Mutating a minibinder against a cotton lipid-transfer protein

The target is the non-specific lipid-transfer protein from Gossypium hirsutum.

Target sequence: AVTSGQVTNSLAPCINYLRGSGAGAVPPGCCTGIKSLNSAAQTTPVRQAACRCIKSAAAGITGINFGLASGLPGKCGVNIPYKISPSTDCNSVK

Starting binder sequence: SRKEAIREMLSEFRAQLEKYRKAGDRDLAEQTFIVFRAMLKKDLGASEDDLANNERIHNKYMRLLQ

The two are predicted to dock like this:
Amino acid sequence: AVTSGQVTNSLAPCINYLRGSGAGAVPPGCCTGIKSLNSAAQTTPVRQAACRCIKSAAAGITGINFGLASGLPGKCGVNIPYKISPSTDCNSVK
Amino acid sequence: SRKEAIREMLSEFRAQLEKYRKAGDRDLAEQTFIVFRAMLKKDLGASEDDLANNERIHNKYMRLLQ
Repeated sequence: AVTSGQVTNSLAPCINYLRGSGAGAVPPGCCTGIKSLNSAAQTTPVRQAACRCIKSAAAGITGINFGLASGLPGKCGVNIPYKISPSTDCNSVK
Repeated sequence: SRKEAIREMLSEFRAQLEKYRKAGDRDLAEQTFIVFRAMLKKDLGASEDDLANNERIHNKYMRLLQ
């Protein structure tokens, strides 16, 4: 299972990158956290729950560059089957 | 309940700040505050009192990180 606390803890290292220019490398802790969440989300209900937590966090943080957010899983070598954006339909996540 | 979820989130926040205090990682402590505040506000609908408590905890640990 994946809790909002786990999502929050795993993604905290990504925030400065997502609020910045994106010019530098993705922080290693950020990629580690993304990989950890991806490994933990083994079922559709868990992936949908993680999606909702991520969407809520993104909605509450000023200055997130959603272009950077969309590209972040790929930069960390993780396949996330949805875009990270305020408009993502978490119910459609498989 | 929602009150229990907020209490648990604040407890998790304190545990994470203690971890970063021990590591001396001021940047991660600040990033942790940003994400936890967003979750308390947007996901759990935390009251102004709970958000103030979250900020008070954060300020305590930032002073310890100097």

Every structure and binding outcome here comes from prediction, and none has been measured.

The first variant pairs I34W with M39L in the binder's second helix, where I34 rests against target I61 and M39 against target S4, C53, S56 and A57. What happens to binding? It is predicted to decrease, and no reliable complex emerges. Tryptophan may be too bulky, or branched leucine may lack methionine's reach, but the pair cannot tell us which.

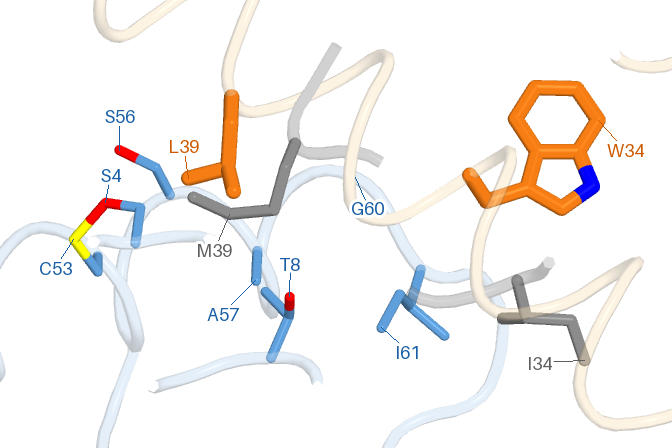
M39L and I34W near target S4, C53, A57 and I61, with old side chains in gray, new ones in orange and target residues in blue. Throughout, dashed lines are the polar contacts of just the one model drawn; a bond that most other predictions lack is treated as absent in the text.

Binder V35, also on the second helix, touches target T8, A12 and I15. How is binding affected by V35L? Hardly at all, in the prediction. Leucine keeps those partners and also reaches target L11, so there seems to be room for an extra carbon but little reward for it. Valine stays.

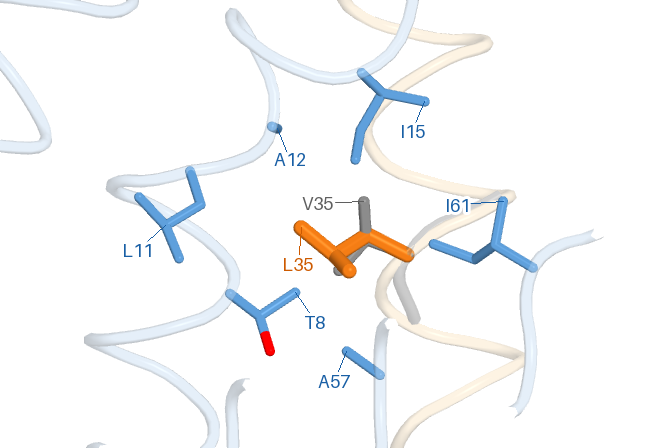
V35L among target T8, L11, A12 and I15.

Further along that helix, K42 lies against target A59 and G60. Is binding lost with K42D? Yes, predicted binding declines sharply, and the binder's placement becomes uncertain. These target residues end a helix, where exposed backbone carbonyls tend to favor positive charge. A short, negative aspartate plausibly sacrifices both that attraction and lysine's reach.

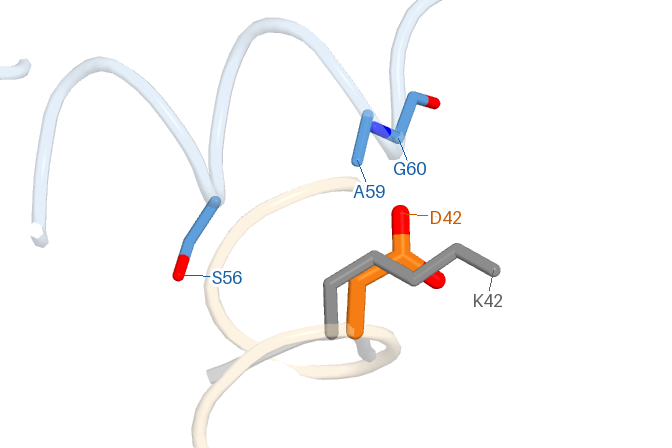
K42D, overlaid on the earlier design's pose, beside target S56, A59 and G60.

Suppose the binder takes F36Y, changing a second-helix ring that leans on target T8. What happens to binding? The prediction is a decrease, with no trustworthy arrangement to inspect. Tyrosine adds only a hydroxyl, which suggests that there is little room here for a longer side chain.

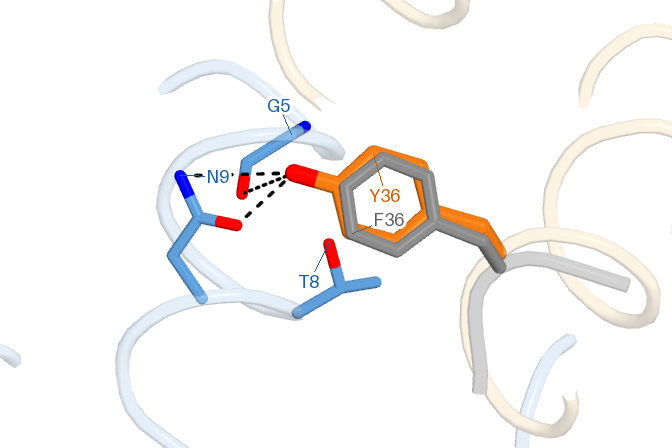
F36Y next to target G5, T8 and N9.

How is binding affected by I34W with K42S, replacing binder residues that meet target I61 and target A59 and G60, respectively? Negatively, according to the prediction, which cannot place the binder with any assurance. Crowding at 34 and the loss of lysine's length and charge at 42 could each contribute.

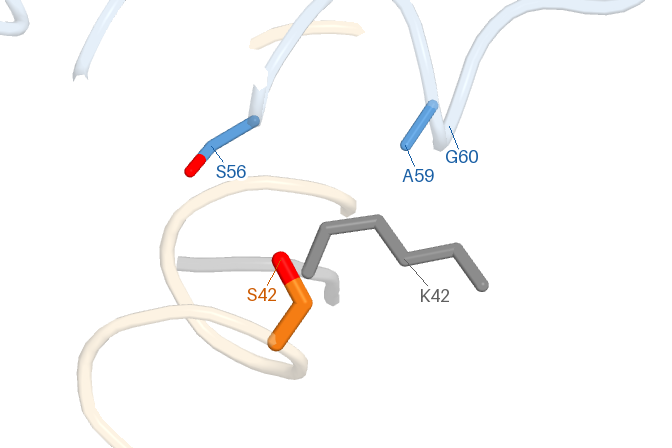
K42S alongside target S56, A59 and G60.

Binder Q16, on the first helix, touches target N9. Binder Q31, on the second, nestles against target A12, P13, I15 and N16 and hydrogen bonds to the backbone of the last two. Is binding lost with Q16M and Q31L? Yes, modelled binding declines, and the docking is unresolved. Leucine cannot make those hydrogen bonds, a likely cost, though Q16M may share the blame.

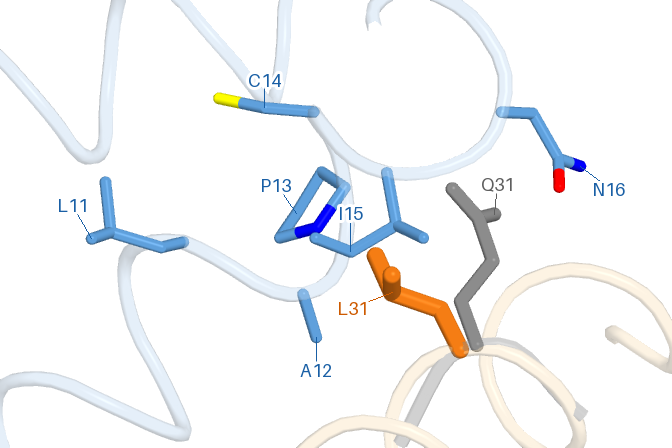
Q31L, superimposed on the earlier design's pose, near target A12, P13, I15 and N16.

The next variant combines M9H and D43L. In the starting binder, first-helix M9 touches target S4 and G5, and second-helix D43 touches target S56. What happens to binding? It is predicted to increase, making this the best design so far, and both mutations carry forward. H9 hydrogen bonds to target S4, while L43 covers target C53 as well as S56. The new polar bond could be responsible, as could removing a charge from the interface.

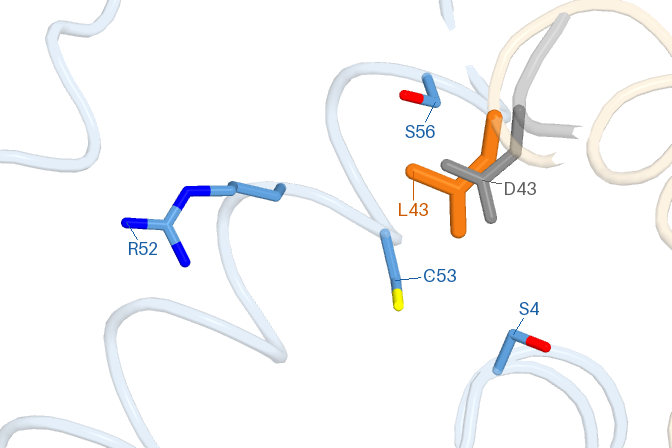
D43L with target S4, R52, C53 and S56.

Binder Q31 bonds to the target backbone at I15 and N16, and V35 sits a turn away, by target T8 and I15. How is binding affected by Q31F and V35F together? Very negatively, in a prediction that offers no dependable complex. Two rigid rings probably overfill this patch, and phenylalanine cannot replace glutamine's hydrogen bonds.

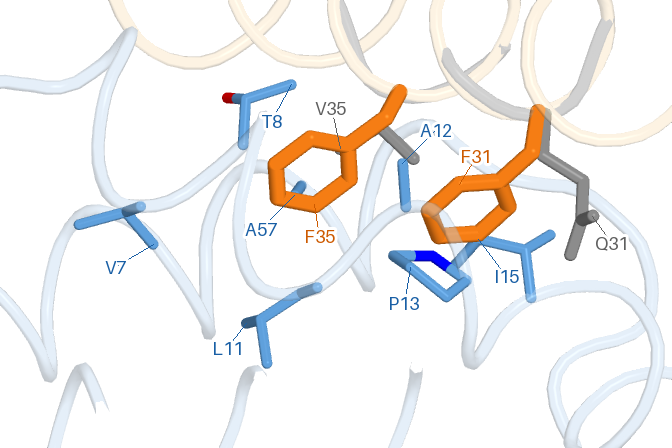
Q31F and V35F, laid onto the earlier design's pose, against target T8, L11, A12, P13 and I15.

Is binding lost with E12Y and Q31M, which replace a first-helix glutamate touching target G5 and that same backbone-bonding glutamine? Yes, computed binding falls steeply, leaving the binder's position in doubt. Methionine has roughly glutamine's shape but no amide. All three variants that remove Q31 fare worse, which points to its hydrogen bonds, although each carries a second mutation.

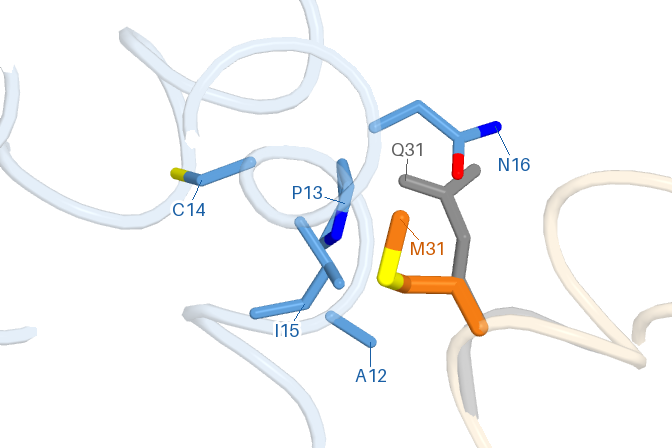
Q31M, placed on the earlier design's pose, beside target A12, P13, I15 and N16.

Now consider L43T, which shortens the binder leucine lying on target C53 and S56. What happens to binding? It is predicted to stay put, and leucine is retained. Threonine only grazes target C53, S56 and A57, so close hydrophobic packing at 43 appears dispensable.

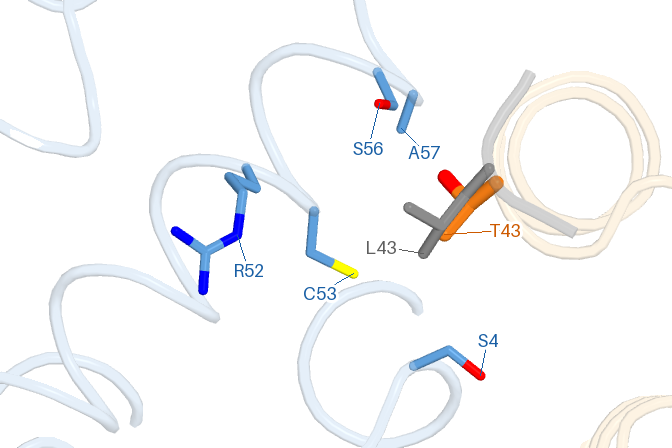
L43T near target C53, S56 and A57.

How is binding affected by I34V and L43Q, at the binder's contacts with target I61 and with target C53 and S56? It isn't, really, as far as the prediction goes, and neither mutation is kept. V34 still reaches target I61, and Q43 still meets target C53. A smaller branched residue seems acceptable at 34, as does a neutral polar one at 43.

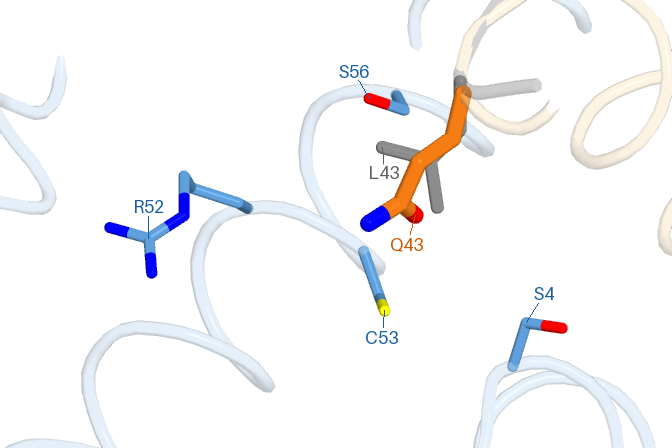
L43Q beside target S4, R52, C53 and S56.

Binder Y20, on the first helix, just brushes target N9, while L28, on the second, rests on target P13. Is binding lost with Y20S and L28R? Yes, it is expected to decline, and no clear binding mode emerges. Charged arginine may be a poor partner for proline's nonpolar ring, or removing the tyrosine may loosen the binder's own packing.

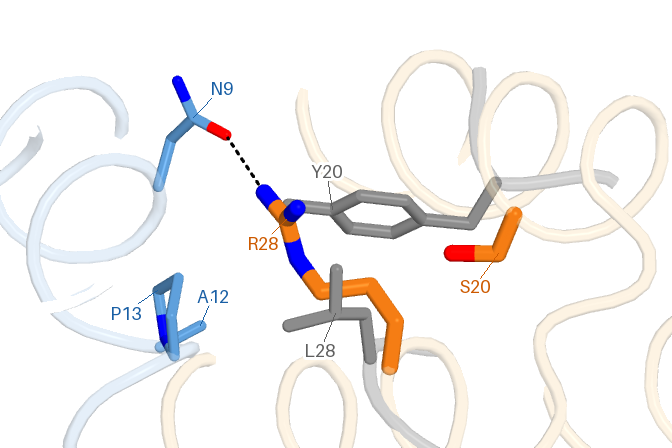
L28R and Y20S with target N9, A12 and P13.

Take I34F by itself, putting a ring in place of the binder isoleucine that touches target I61. What happens to binding? Predicted binding decreases greatly, and the complex is too uncertain to read contacts from. With valine tolerated and both tryptophan variants worse, the likely lesson is that this spot suits a compact aliphatic side chain.

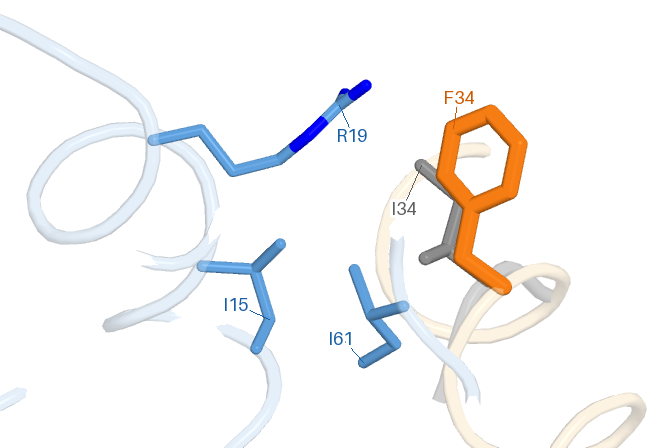
I34F among target I15, R19 and I61.

In the best design so far, binder F36 lies across target G5, T8 and N9. How is binding affected by F36S? Very positively, the prediction says, and the mutation carries forward. Serine itself scarcely reaches target T8, but binder E12 gains a hydrogen bond to target T3, M39 meets target V7, and L43 meets target R52. Meanwhile, binder Q31 loses contact with target P13, and V35 with target A12. The ring may have kept the helices from seating well, which would also fit the result for the larger tyrosine.

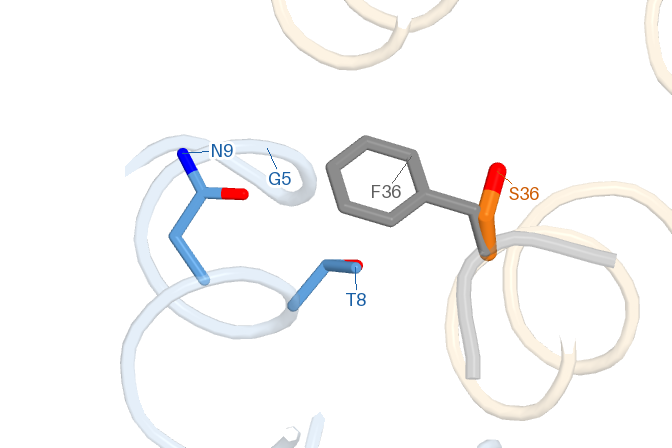
F36S facing target G5, T8 and N9.

On the binder's second helix, D27 skims target N16 and A38 sits against target G60 and I61. Is binding lost with D27N and A38M? Yes, modelled binding declines markedly, with no convincing fit between the proteins. Alanine facing glycine allows a very close approach that methionine probably obstructs, though this pair does not rule out a cost from D27N.

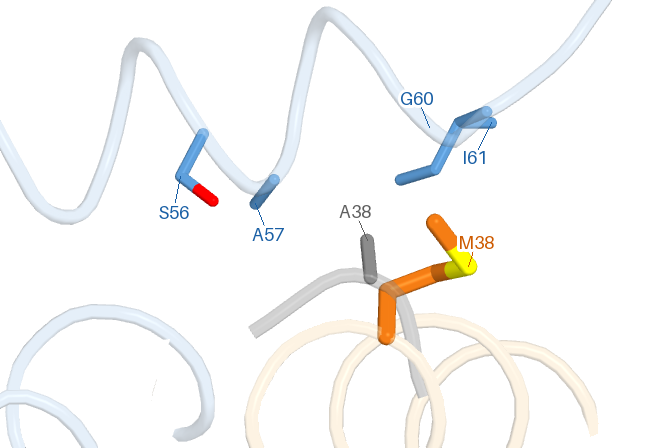
A38M near target S56, A57, G60 and I61.

Another variant introduces only A38I at that same contact with target G60 and I61. What happens to binding? It is predicted to decrease a great deal, and the binder cannot be positioned reliably. Here the effect belongs to position 38 alone, supporting the idea that the gap fits only a small side chain.

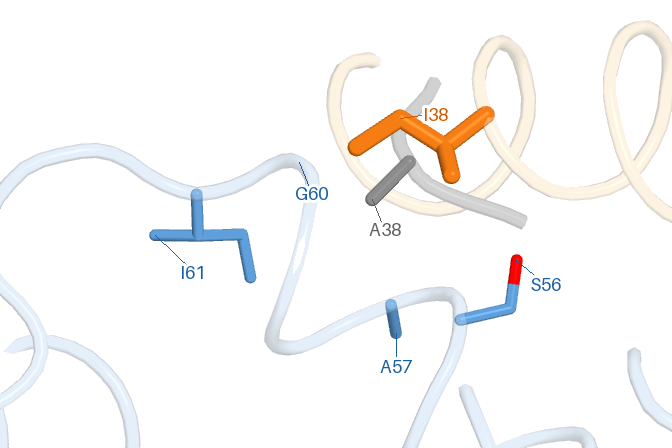
A38I against target S56, A57, G60 and I61.

On the first helix, binder E12 now hydrogen bonds to target T3 and the backbone of target G5, and binder Q16 to target N9. How is binding affected by E12S and Q16T? Positively, in the prediction, so both join the best design so far. T16 preserves the bond to target N9, S12 only brushes target G5 and N9, and binder M39 picks up target A57. Shorter side chains may let the helix settle more easily, but with E12's hydrogen bonds gone, the contacts do not readily explain the gain.

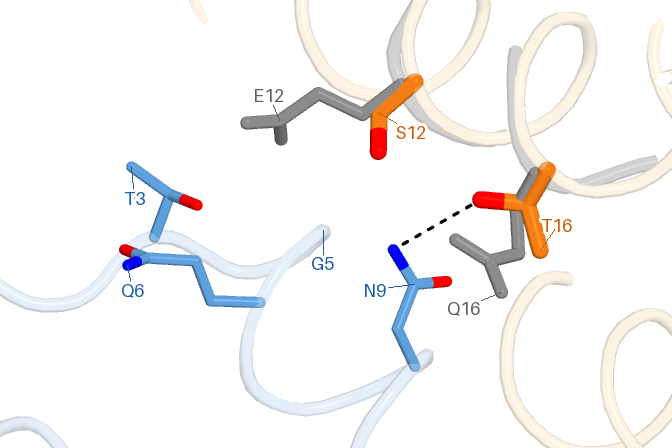
E12S and Q16T alongside target T3, G5, Q6 and N9.

Binder H9 hydrogen bonds to target S4, and L43 covers target C53 and S56. Is binding lost with H9M and L43K? Yes, predicted binding declines, and neither mutation is kept. M9 touches target S4 and T8 without the hydrogen bond, while K43 keeps leucine's partners. Binder S12 gains a bond to target N9 and Q31 regains target P13, apparently without making up the difference. Losing histidine's bond may be the cost, or placing a positive lysine near target R52.

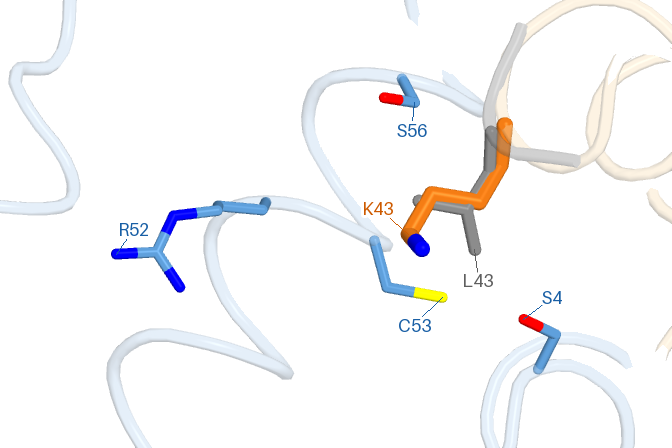
L43K next to target S4, R52, C53 and S56.

The best design overall carries M9H, E12S, Q16T, F36S and D43L. It is predicted to bind far better than the start, with a confidently modelled interface.

Final binder sequence: SRKEAIREHLSSFRATLEKYRKAGDRDLAEQTFIVSRAMLKKLLGASEDDLANNERIHNKYMRLLQ

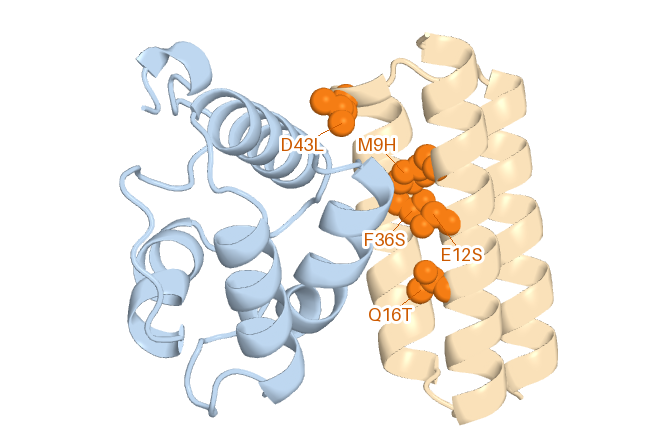
The whole final complex, with the target in pale blue, the binder in pale orange and side chains that differ from the start as orange spheres.

Against this target, the predictions favor a binder whose second helix presents modestly sized nonpolar side chains: L28 on target P13, isoleucine or valine at 34 on target I61, valine or leucine at 35 on target T8 and I15, and M39 reaching target S4, V7, C53 and A57. They favor a small alanine at 38 opposite target G60, and lysine at 42 by the end of that target helix. Position 43 is more forgiving, with leucine, threonine and glutamine performing similarly.

The favored polar contacts run from binder Q31 to the backbone of target I15 and N16, from H9 to target S4, and from T16 to target N9, although none of these positions is tested alone. Serine is strongly preferred to a ring at 36, and serine at 12 does well alongside T16. The predictions argue against aromatic residues at 34 and 36, bulk at 38, aspartate at 42 and, less directly, nonpolar replacements for Q31.